# Reading a minibinder's interface with a bacterial acetyltransferase

The starting design is a 77-residue minibinder that rests two helices and its tail against a bacterial acetyltransferase.

Target sequence: MTVSIRVAEGEADLALVHAVRREVFIVEQEIPEELEWDDLDATSEHLLAVSPEGTPLGTARLIHGEQALAQTGGIAGRVLLGRLAVVKTARGTGLGAALVRAIEQAGLARGATSLELHAQVRAGGFYERLGYQAEGPVYDDAGIPHRTMVRTF

Starting design: SEAEEVERLLKGMNAEEQAAYVRRRLREVDQGASFSRPVIITIVRNMRELEGPEAKRLLKSVLEEIKKRFSDSSYNV

The two are predicted to dock like this:
Amino acid sequence: MTVSIRVAEGEADLALVHAVRREVFIVEQEIPEELEWDDLDATSEHLLAVSPEGTPLGTARLIHGEQALAQTGGIAGRVLLGRLAVVKTARGTGLGAALVRAIEQAGLARGATSLELHAQVRAGGFYERLGYQAEGPVYDDAGIPHRTMVRTF
Amino acid sequence: SEAEEVERLLKGMNAEEQAAYVRRRLREVDQGASFSRPVIITIVRNMRELEGPEAKRLLKSVLEEIKKRFSDSSYNV
Repeated sequence: MTVSIRVAEGEADLALVHAVRREVFIVEQEIPEELEWDDLDATSEHLLAVSPEGTPLGTARLIHGEQALAQTGGIAGRVLLGRLAVVKTARGTGLGAALVRAIEQAGLARGATSLELHAQVRAGGFYERLGYQAEGPVYDDAGIPHRTMVRTF
Repeated sequence: SEAEEVERLLKGMNAEEQAAYVRRRLREVDQGASFSRPVIITIVRNMRELEGPEAKRLLKSVLEEIKKRFSDSSYNV
């Protein structure tokens, strides 16, 4: 089964992005809907992974520009990955890694020199295998240990 | 579980009291305490059931404070 990844464009693509995030974060992880959607969605670039039949299987969010500067305290050329989600039936297929690579390419196309993410500590190995390195301390995020991880291009 | 204990506590509170409880928990987070996802979910669910424009305003305010401390920490691969 060949999965395609593209930049989400228009209302139809964004609805598929939202469907993946609802399934993974709101339904599966039980995050309150009010916490899942935020103001960064409007200024971010969204990636959408779909099956050949058009079924949405995954998504990731690129925070860039002024919002990325605000979140990183002014680090030039730094963009952020967020809202990485793969539906349960597509997990273990390499799609998560493919979405991270696609976000890196989207950032590079915008002139980024590094990509930042905030990983659960237990996911550190996944990101380390993709070339990310931990920066700074472990911290609590809603009861789950997290760490900032960065890849420089 | 802590979420069940918090739920029982919240049922005796009005909207202002529940918002104050959340803000106290967030100040404790600023000092290194944990504020787990199941507890946060329980609180938001309880506050959502409260009626009236003040309850809705307080919920919105509390949600913004939670979002400031708990960033976009996504992982699902």

The binder's third and fourth helices meet target Pro32, Glu34 and Leu35, and the backbone of binder Arg37 hydrogen-bonds to that of target Ala142. The tail reaches toward target Arg83 and Phe126. All structures and outcomes here are computed rather than measured, and real binding may differ. Every mutation is in the binder.

## Arg48Pro, Leu63Phe and Phe70Val

Arg48 forms a salt bridge with target Glu34, Leu63 lies against target Glu34 and Leu35, and Phe70 against target Asp141 and Ala142. Does the binder bind better with these three mutations?

Prediction: No, worse. The variant cannot be placed reliably, so its contacts are unknown. Proline may disrupt the third helix, though any of the three could be responsible.

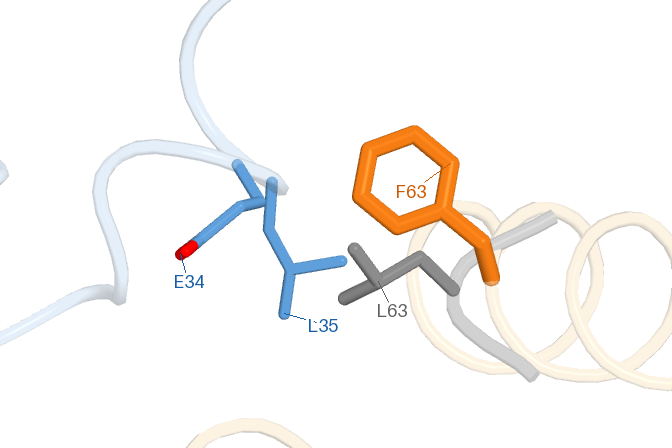
Leu63Phe beside target Glu34 and Leu35, with the old side chain gray, the new one orange and target residues blue. Dashes in these pictures mark polar contacts in a single prediction; only those that persist from model to model count as bonds in the text.

## Phe35Met, Leu63Ile and Val77Gln

Loop residue Phe35 grazes target Asp140, Ala142 and Gly143, Leu63 meets target Glu34 and Leu35, and the terminal Val77 rests on target Phe126. Is there a binding penalty?

Prediction: None; it is a large bonus, and this becomes the best design so far. Ile63 keeps the same partners, Met35 stays peripheral, Gln77 brushes target Gln120, and binder Val44 gains target Leu35. These modest changes do not explain so large a gain.

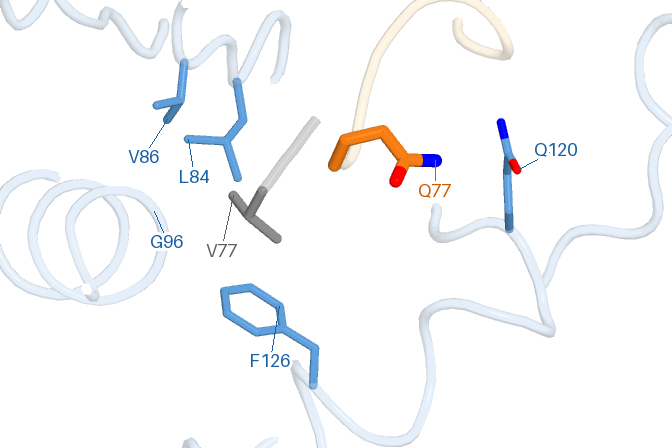
Val77Gln with target Leu84, Val86, Gln120 and Phe126.

## Arg45Met and Arg48Met

On the third helix, Arg45 just reaches target Glu30, while Arg48 pairs with target Glu34. If both become methionine, which way does binding move?

Prediction: Sharply downward, most likely. Met48 touches Glu34 without a charge to offer, and Met45 has no stable partner. The binder shifts, and its Asp72 loses a salt bridge to target Arg83. Removing positive charge beside this acidic stretch is a plausible cause.

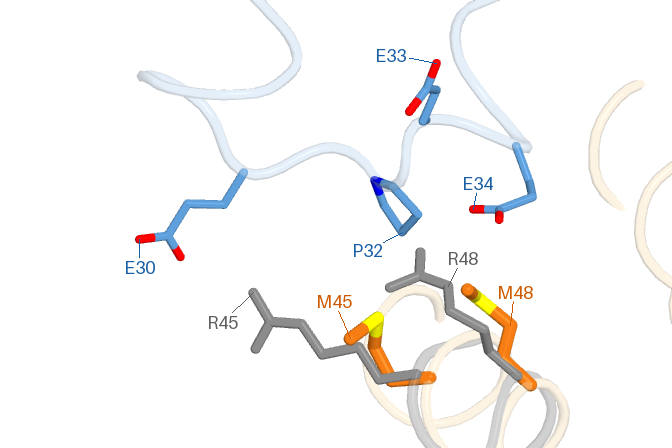
Arg48Met and Arg45Met with target Glu30, Pro32, Glu33 and Glu34.

## Arg37Leu and Asp72Leu

Besides its backbone bond, Arg37 hydrogen-bonds to target Gln29 and touches target Ile31. In the tail, Asp72 pairs with target Arg83. Should this variant keep, gain or lose binding?

Prediction: It likely gains, and both mutations carry forward. Leu37 retains Ile31 and the backbone bond. Leu72 settles against target Leu35 and makes a backbone hydrogen bond to target Asp141, while binder Arg45 pairs with target Glu30. Nonpolar packing may more than repay the lost salt bridge.

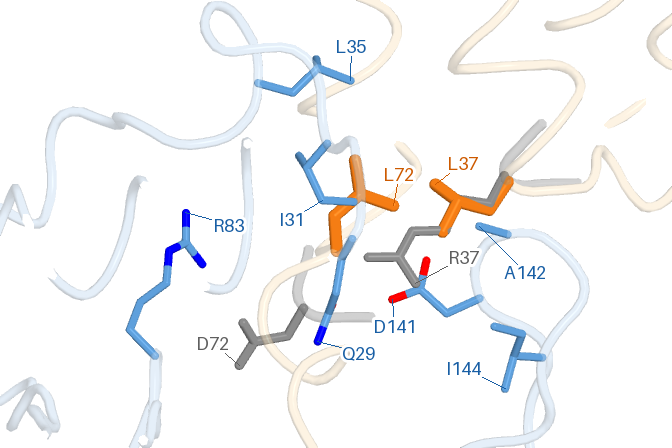
Asp72Leu and Arg37Leu with target Gln29, Ile31, Leu35, Arg83, Asp141 and Ala142.

## Met35Ile, Met47Lys and Tyr75Asn

Met35 skims target Ala142 and Gly143, Tyr75 skims target Gln120, and Met47, in the third helix, has no lasting target contact. Would you expect these mutations to destabilise the complex?

Prediction: Yes, severely. No dependable bound arrangement emerges, so contacts cannot explain it. One possibility is that a charge at position 47 disturbs the binder's own fold.

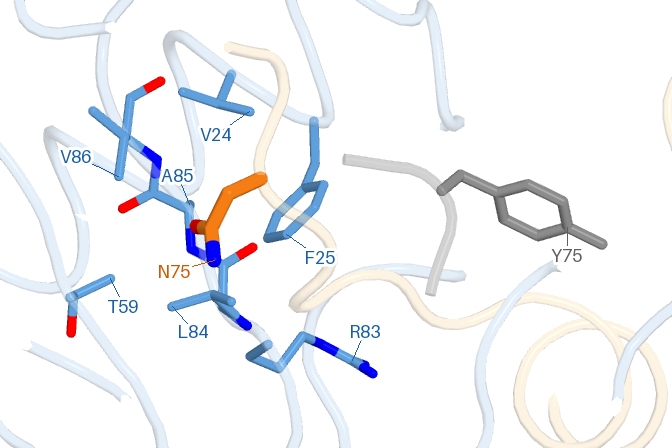
Tyr75Asn laid onto the earlier design's pose, with target Val24, Phe25, Leu84 and Val86.

## Asn76Asp

Near the tail's end, Asn76 lies against target Val24. Does the binder bind better with aspartate here?

Prediction: No, about the same, and the mutation is not kept. Asp76 lies against target Leu84 instead, suggesting that the tail can trade one resting place for another.

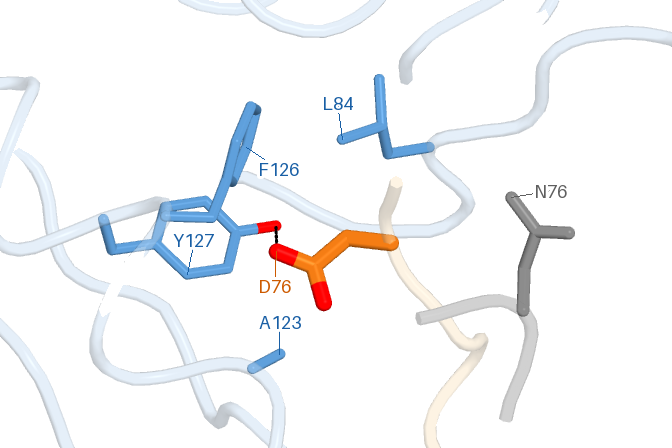
Asn76Asp with target Leu84, Phe126 and Tyr127, the old binder laid onto the new pose.

## Arg45Glu, Tyr75Asn and Asn76Tyr

Arg45 pairs with target Glu30, Tyr75 brushes target Gln120, and Asn76 touches target Val24. Do these mutations carry a binding penalty?

Prediction: None, and no bonus either, so they are set aside. Glu45 loses the salt bridge, and Asn75 meets target Leu84. Tyr76 contacts target Leu84, Val86 and Arg91, bonding backbone to backbone with Leu84. Either gains offset losses or these contacts matter little.

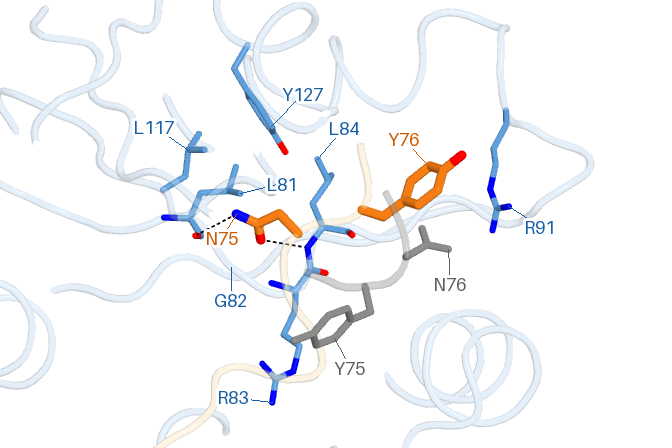
Tyr75Asn and Asn76Tyr with target Arg83, Leu84 and Arg91, the old binder laid onto the new pose.

## Leu37Lys

Leu37, in the third helix, leans on target Ile31 and bonds to the backbone of target Ala142. If the best design so far acquires lysine here, which way does binding move?

Prediction: Upward, most likely, and Lys37 is kept. Both contacts survive while the tail adjusts: binder Leu72 meets target Ile31, binder Ser74 makes a backbone hydrogen bond to target Gln29, and binder Tyr75 reaches target Val86. Binder Arg45 and Ser71 lose bonds to target Glu30 and Asp141, respectively. Lysine may suit because its carbon chain still packs while its charge complements an acidic neighbourhood.

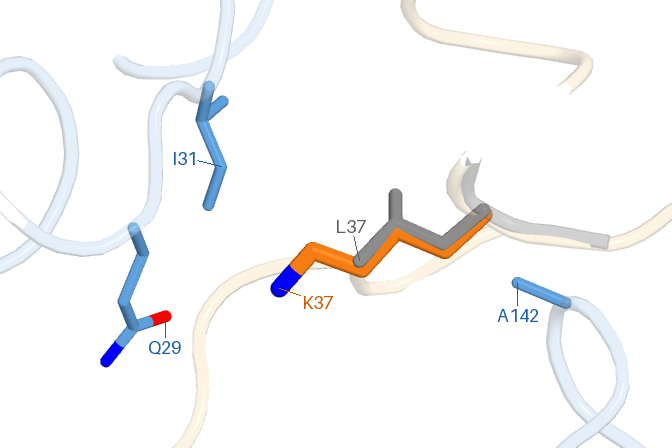
Leu37Lys with target Gln29, Ile31 and Ala142.

## Asn14Ser, Ser71Gln and Ser73Asn

Loop residue Asn14 has no regular target partner. Ser71 makes a backbone hydrogen bond to target Asp141, and Ser73 touches target Phe25 and bonds to target Glu36. Is binding kept, gained or lost?

Prediction: Likely kept, leaving the best design so far unchanged. Gln71 preserves the backbone bond, and Asn73 meets target Phe25 and Arg83. A few neighbouring contacts come and go, apparently at little cost.

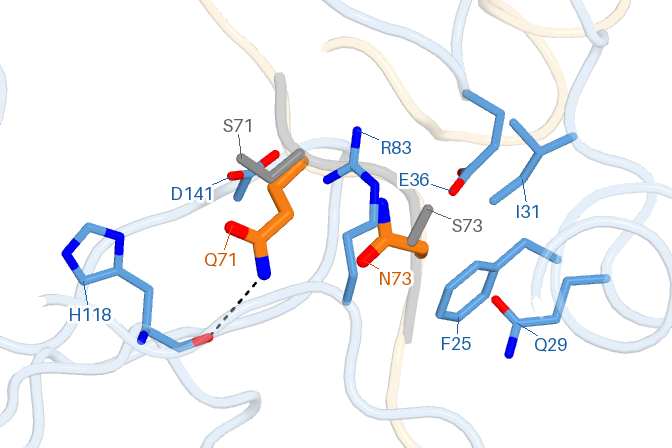
Ser73Asn and Ser71Gln with target Phe25, Glu36, Arg83 and Asp141.

## Lys37Arg and Ser73Leu

Lys37 holds target Ile31 and Ala142, while Ser73 engages target Phe25 and Glu36. Would this pair destabilise the complex?

Prediction: Yes, probably. Arg37 keeps the Ala142 bond and adds one to the backbone of target Gln29. Leu73 makes only glancing contacts, binder Leu72 leaves Ile31, and binder Ser74 loses its bonds to target Gln29 and Gln120. Leucine may fit poorly in this partly polar spot.

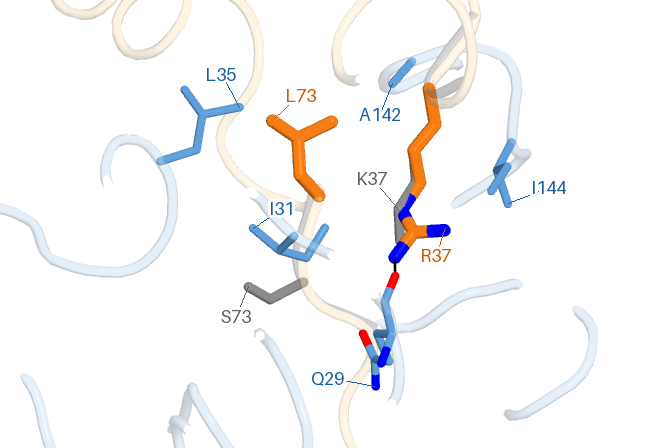
Ser73Leu and Lys37Arg with target Gln29, Ile31, Leu35 and Ala142, the old binder laid onto the new pose.

## Lys37Arg and Arg45Glu

Lys37 contacts target Ile31 and Ala142, and Arg45 now only grazes target Glu30. Does the binder bind better with these mutations?

Prediction: No, about the same, and neither is kept. Arg37 engages target Gln29 and Ala142, Glu45 finds no partner, and binder Glu64 nears the like-charged target Asp39. Arginine seems acceptable at 37, which points to Leu73 as the previous variant's likelier problem.

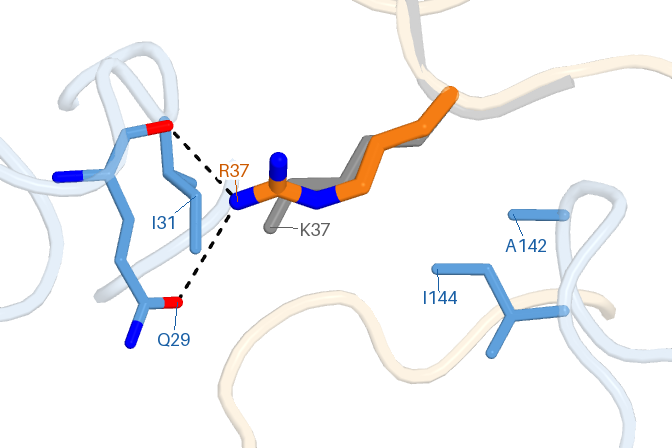
Lys37Arg with target Gln29, Ile31 and Ala142.

## Lys67His and Phe70Asn

From the fourth helix, Lys67 lies across target Leu35 and hydrogen-bonds to the backbone of target Glu34 and Trp37. Phe70 covers target Ala142. Is there a binding penalty for replacing them?

Prediction: Yes, a heavy one, and the variant has no trustworthy placement. Histidine lacks lysine's reach and asparagine lacks phenylalanine's nonpolar face, so either may remove an anchor.

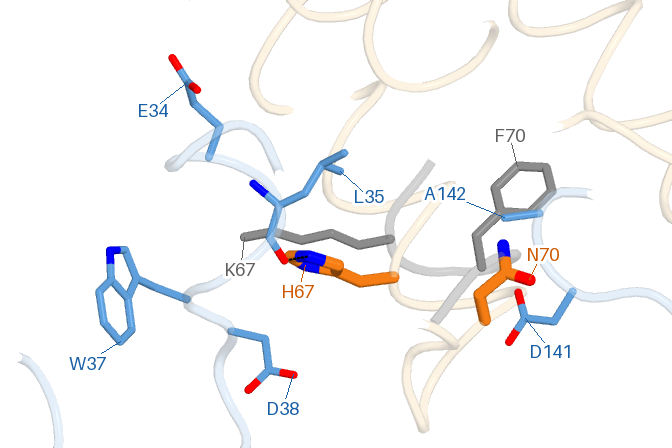
Lys67His and Phe70Asn with target Glu34, Leu35, Trp37 and Ala142.

## Lys37Arg and Tyr75Phe

Lys37 meets target Ile31 and Ala142, and Tyr75 now nestles among target Leu84, Val86, Gly96 and Phe126. Which way would these mutations move binding?

Prediction: Probably nowhere, so the best design so far stands. Arg37 again engages target Gln29, and Phe75 keeps tyrosine's partners. The ring, more than its hydroxyl, appears to serve this nonpolar patch.

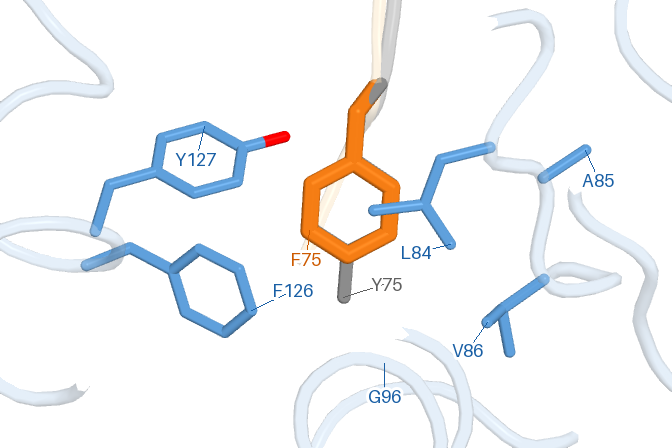
Tyr75Phe with target Leu84, Val86, Gly96 and Phe126.

## Asn76Gln

Asn76 now makes a backbone hydrogen bond to target Arg91. Should a longer amide side chain keep, gain or lose binding?

Prediction: It likely keeps it, and is not adopted. Gln76 leans on Arg91 instead. Binder Ser73 and Ser74 lose hydrogen bonds while binder Arg45 regains target Glu30, so position 76 again looks tolerant.

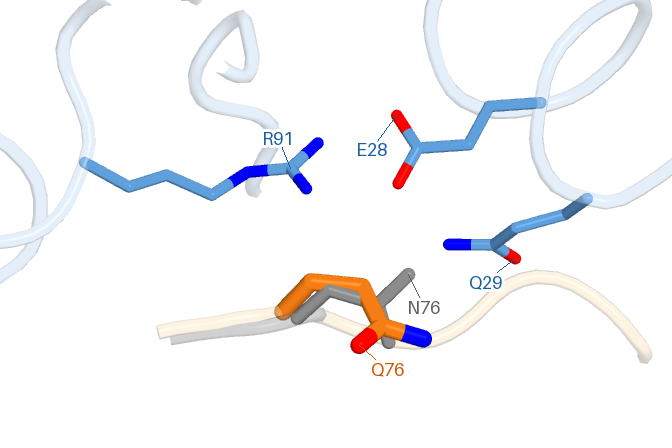
Asn76Gln with target Glu28, Gln29 and Arg91.

## Arg45Glu, Lys67Met and Leu72Lys

Arg45 brushes target Glu30, Lys67 grips target Glu34, Leu35 and Trp37, and Leu72 rests on target Ile31. Would you expect a less stable complex?

Prediction: Yes, much less stable. Met67 touches target Leu35 and Asp38 but cannot donate lysine's hydrogen bonds. Lys72 keeps Ile31 yet lies against the positive target Arg83, and binder Ser73 and Ser74 lose contacts. Since Glu45 is tolerated in other variants, positions 67 and 72 are the stronger suspects.

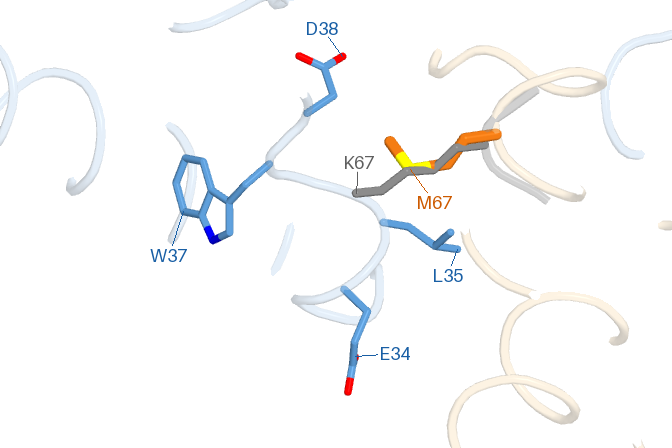
Lys67Met with target Glu34, Leu35, Trp37 and Asp38.

## Ser71Pro and Ser74Arg

In the tail, Ser71 has its backbone bond to target Asp141, and Ser74 bonds to target Gln29 and Gln120. Does this variant bind better?

Prediction: No, worse. Pro71, lacking a backbone NH, only skims Asp141. Arg74 pairs with target Glu36 and contacts target Phe25 and Leu35, but approaches the like charge of target Arg83. Binder Ser73 loses Phe25 and Glu36, so arginine may merely displace its neighbour.

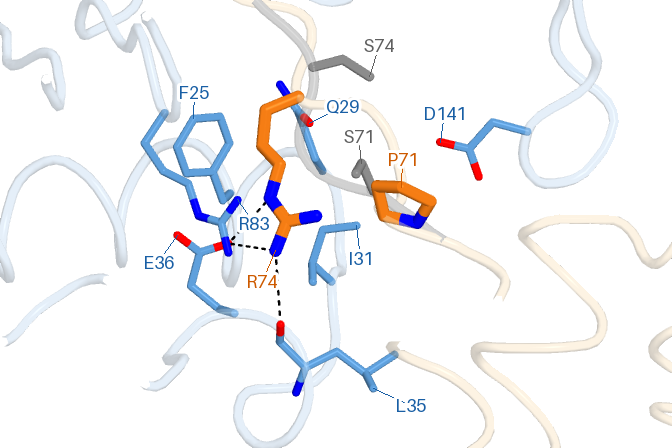
Ser74Arg and Ser71Pro with target Phe25, Glu36, Arg83 and Asp141.

## Met35Leu and Lys37Tyr

Met35 lightly touches target Ala142 and Gly143, and Lys37 holds target Ile31 and Ala142. Is there any cost to binding?

Prediction: Yes, a large one. Leu35 stays peripheral and Tyr37 keeps lysine's partners, but binder Leu72 loses Ile31 and binder Ser73 loses target Phe25 and Glu36. The bulky ring may crowd the tail, although its effect is not isolated.

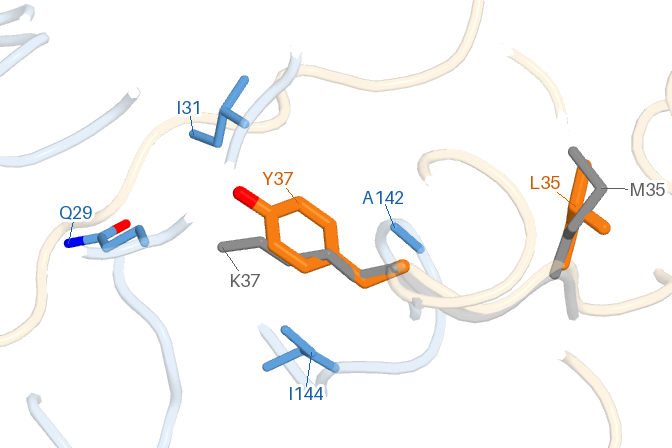
Lys37Tyr and Met35Leu with target Gln29, Ile31 and Ala142.

## Val44Trp, Arg48Asn and Ser71His

Val44 sits on target Pro32 and Leu35, Arg48 pairs with target Glu34, and Ser71 bonds to target Asp141. Where would binding go with all three replaced?

Prediction: Far downward, most likely. Trp44 keeps Pro32 and bonds to Glu34 but leaves Leu35, Asn48 has no consistent partner, and His71 adds a bond to Asp141. The new hydrogen bonds apparently cannot replace the salt bridge and compact packing.

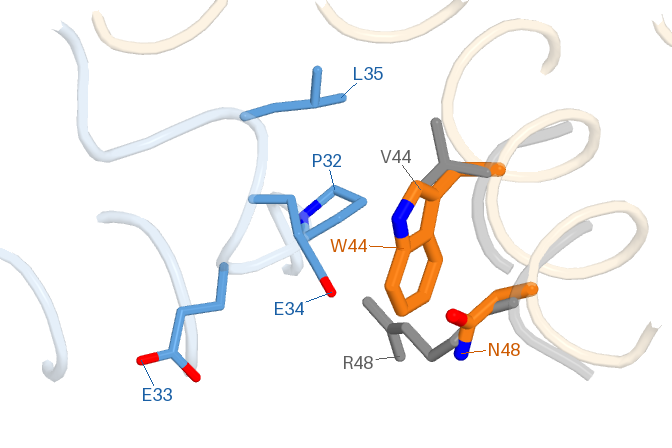
Val44Trp and Arg48Asn with target Pro32, Glu33, Glu34 and Leu35.

## Arg69Glu and Leu72Ala

Arg69, on the fourth helix, just reaches target Asp141, and Leu72 leans on target Ile31. Should this variant keep, gain or lose binding?

Prediction: It likely loses a great deal. Neither new residue holds the target, the binder shifts, and its Ser73 and Ser74 lose contacts. Alanine may be too small to seat the tail, and glutamate may be repelled by Asp141.

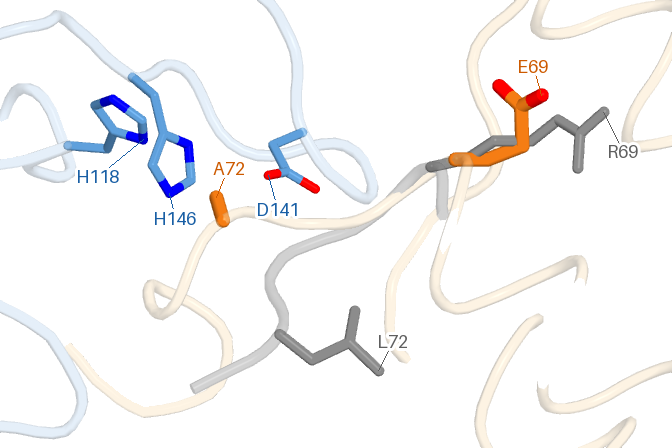
Leu72Ala and Arg69Glu with target His118, Asp141 and His146, the old binder laid onto the new pose.

## What this target wants from a binder

The best design overall is the Leu37Lys variant, predicted to bind far better than the start. Relative to that start, it carries Phe35Met, Arg37Lys, Leu63Ile, Asp72Leu and Val77Gln.

Final design: SEAEEVERLLKGMNAEEQAAYVRRRLREVDQGASMSKPVIITIVRNMRELEGPEAKRLLKSVIEEIKKRFSLSSYNQ

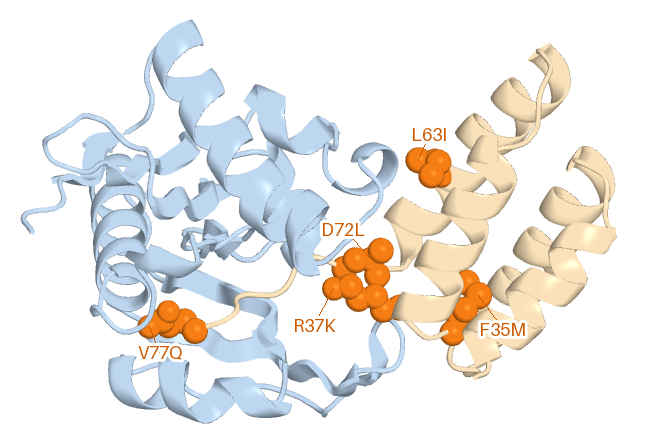
The final complex, with the target pale blue, the binder pale orange and side chains that differ from the start as orange spheres.

The predictions favor compact nonpolar side chains at binder positions 41, 44, 63 and 66 over target Pro32 and Leu35, with binder Ile40 and Phe70 on target Ala142. Around these they favor long, positive residues: Arg48 for target Glu34, Lys67 for the backbone of target Glu34 and Trp37, and lysine or arginine at 37, whose backbone bonds to Ala142.

In the binder's tail, they favor leucine at 72 against target Ile31, small polar residues at 73 and 74, and a backbone at 71 able to bond to target Asp141. Either tyrosine or phenylalanine at 75 fits the patch around target Leu84 and Phe126. Binder positions 45 and 76 look permissive.

The changes to avoid are inferred mostly from combined mutations, so individual blame is uncertain. They are removing the charge at 48 or 67, placing large rings at 37 or 44, shrinking 70 or 72, putting leucine at 73 or arginine at 74, and introducing proline at 48 or 71.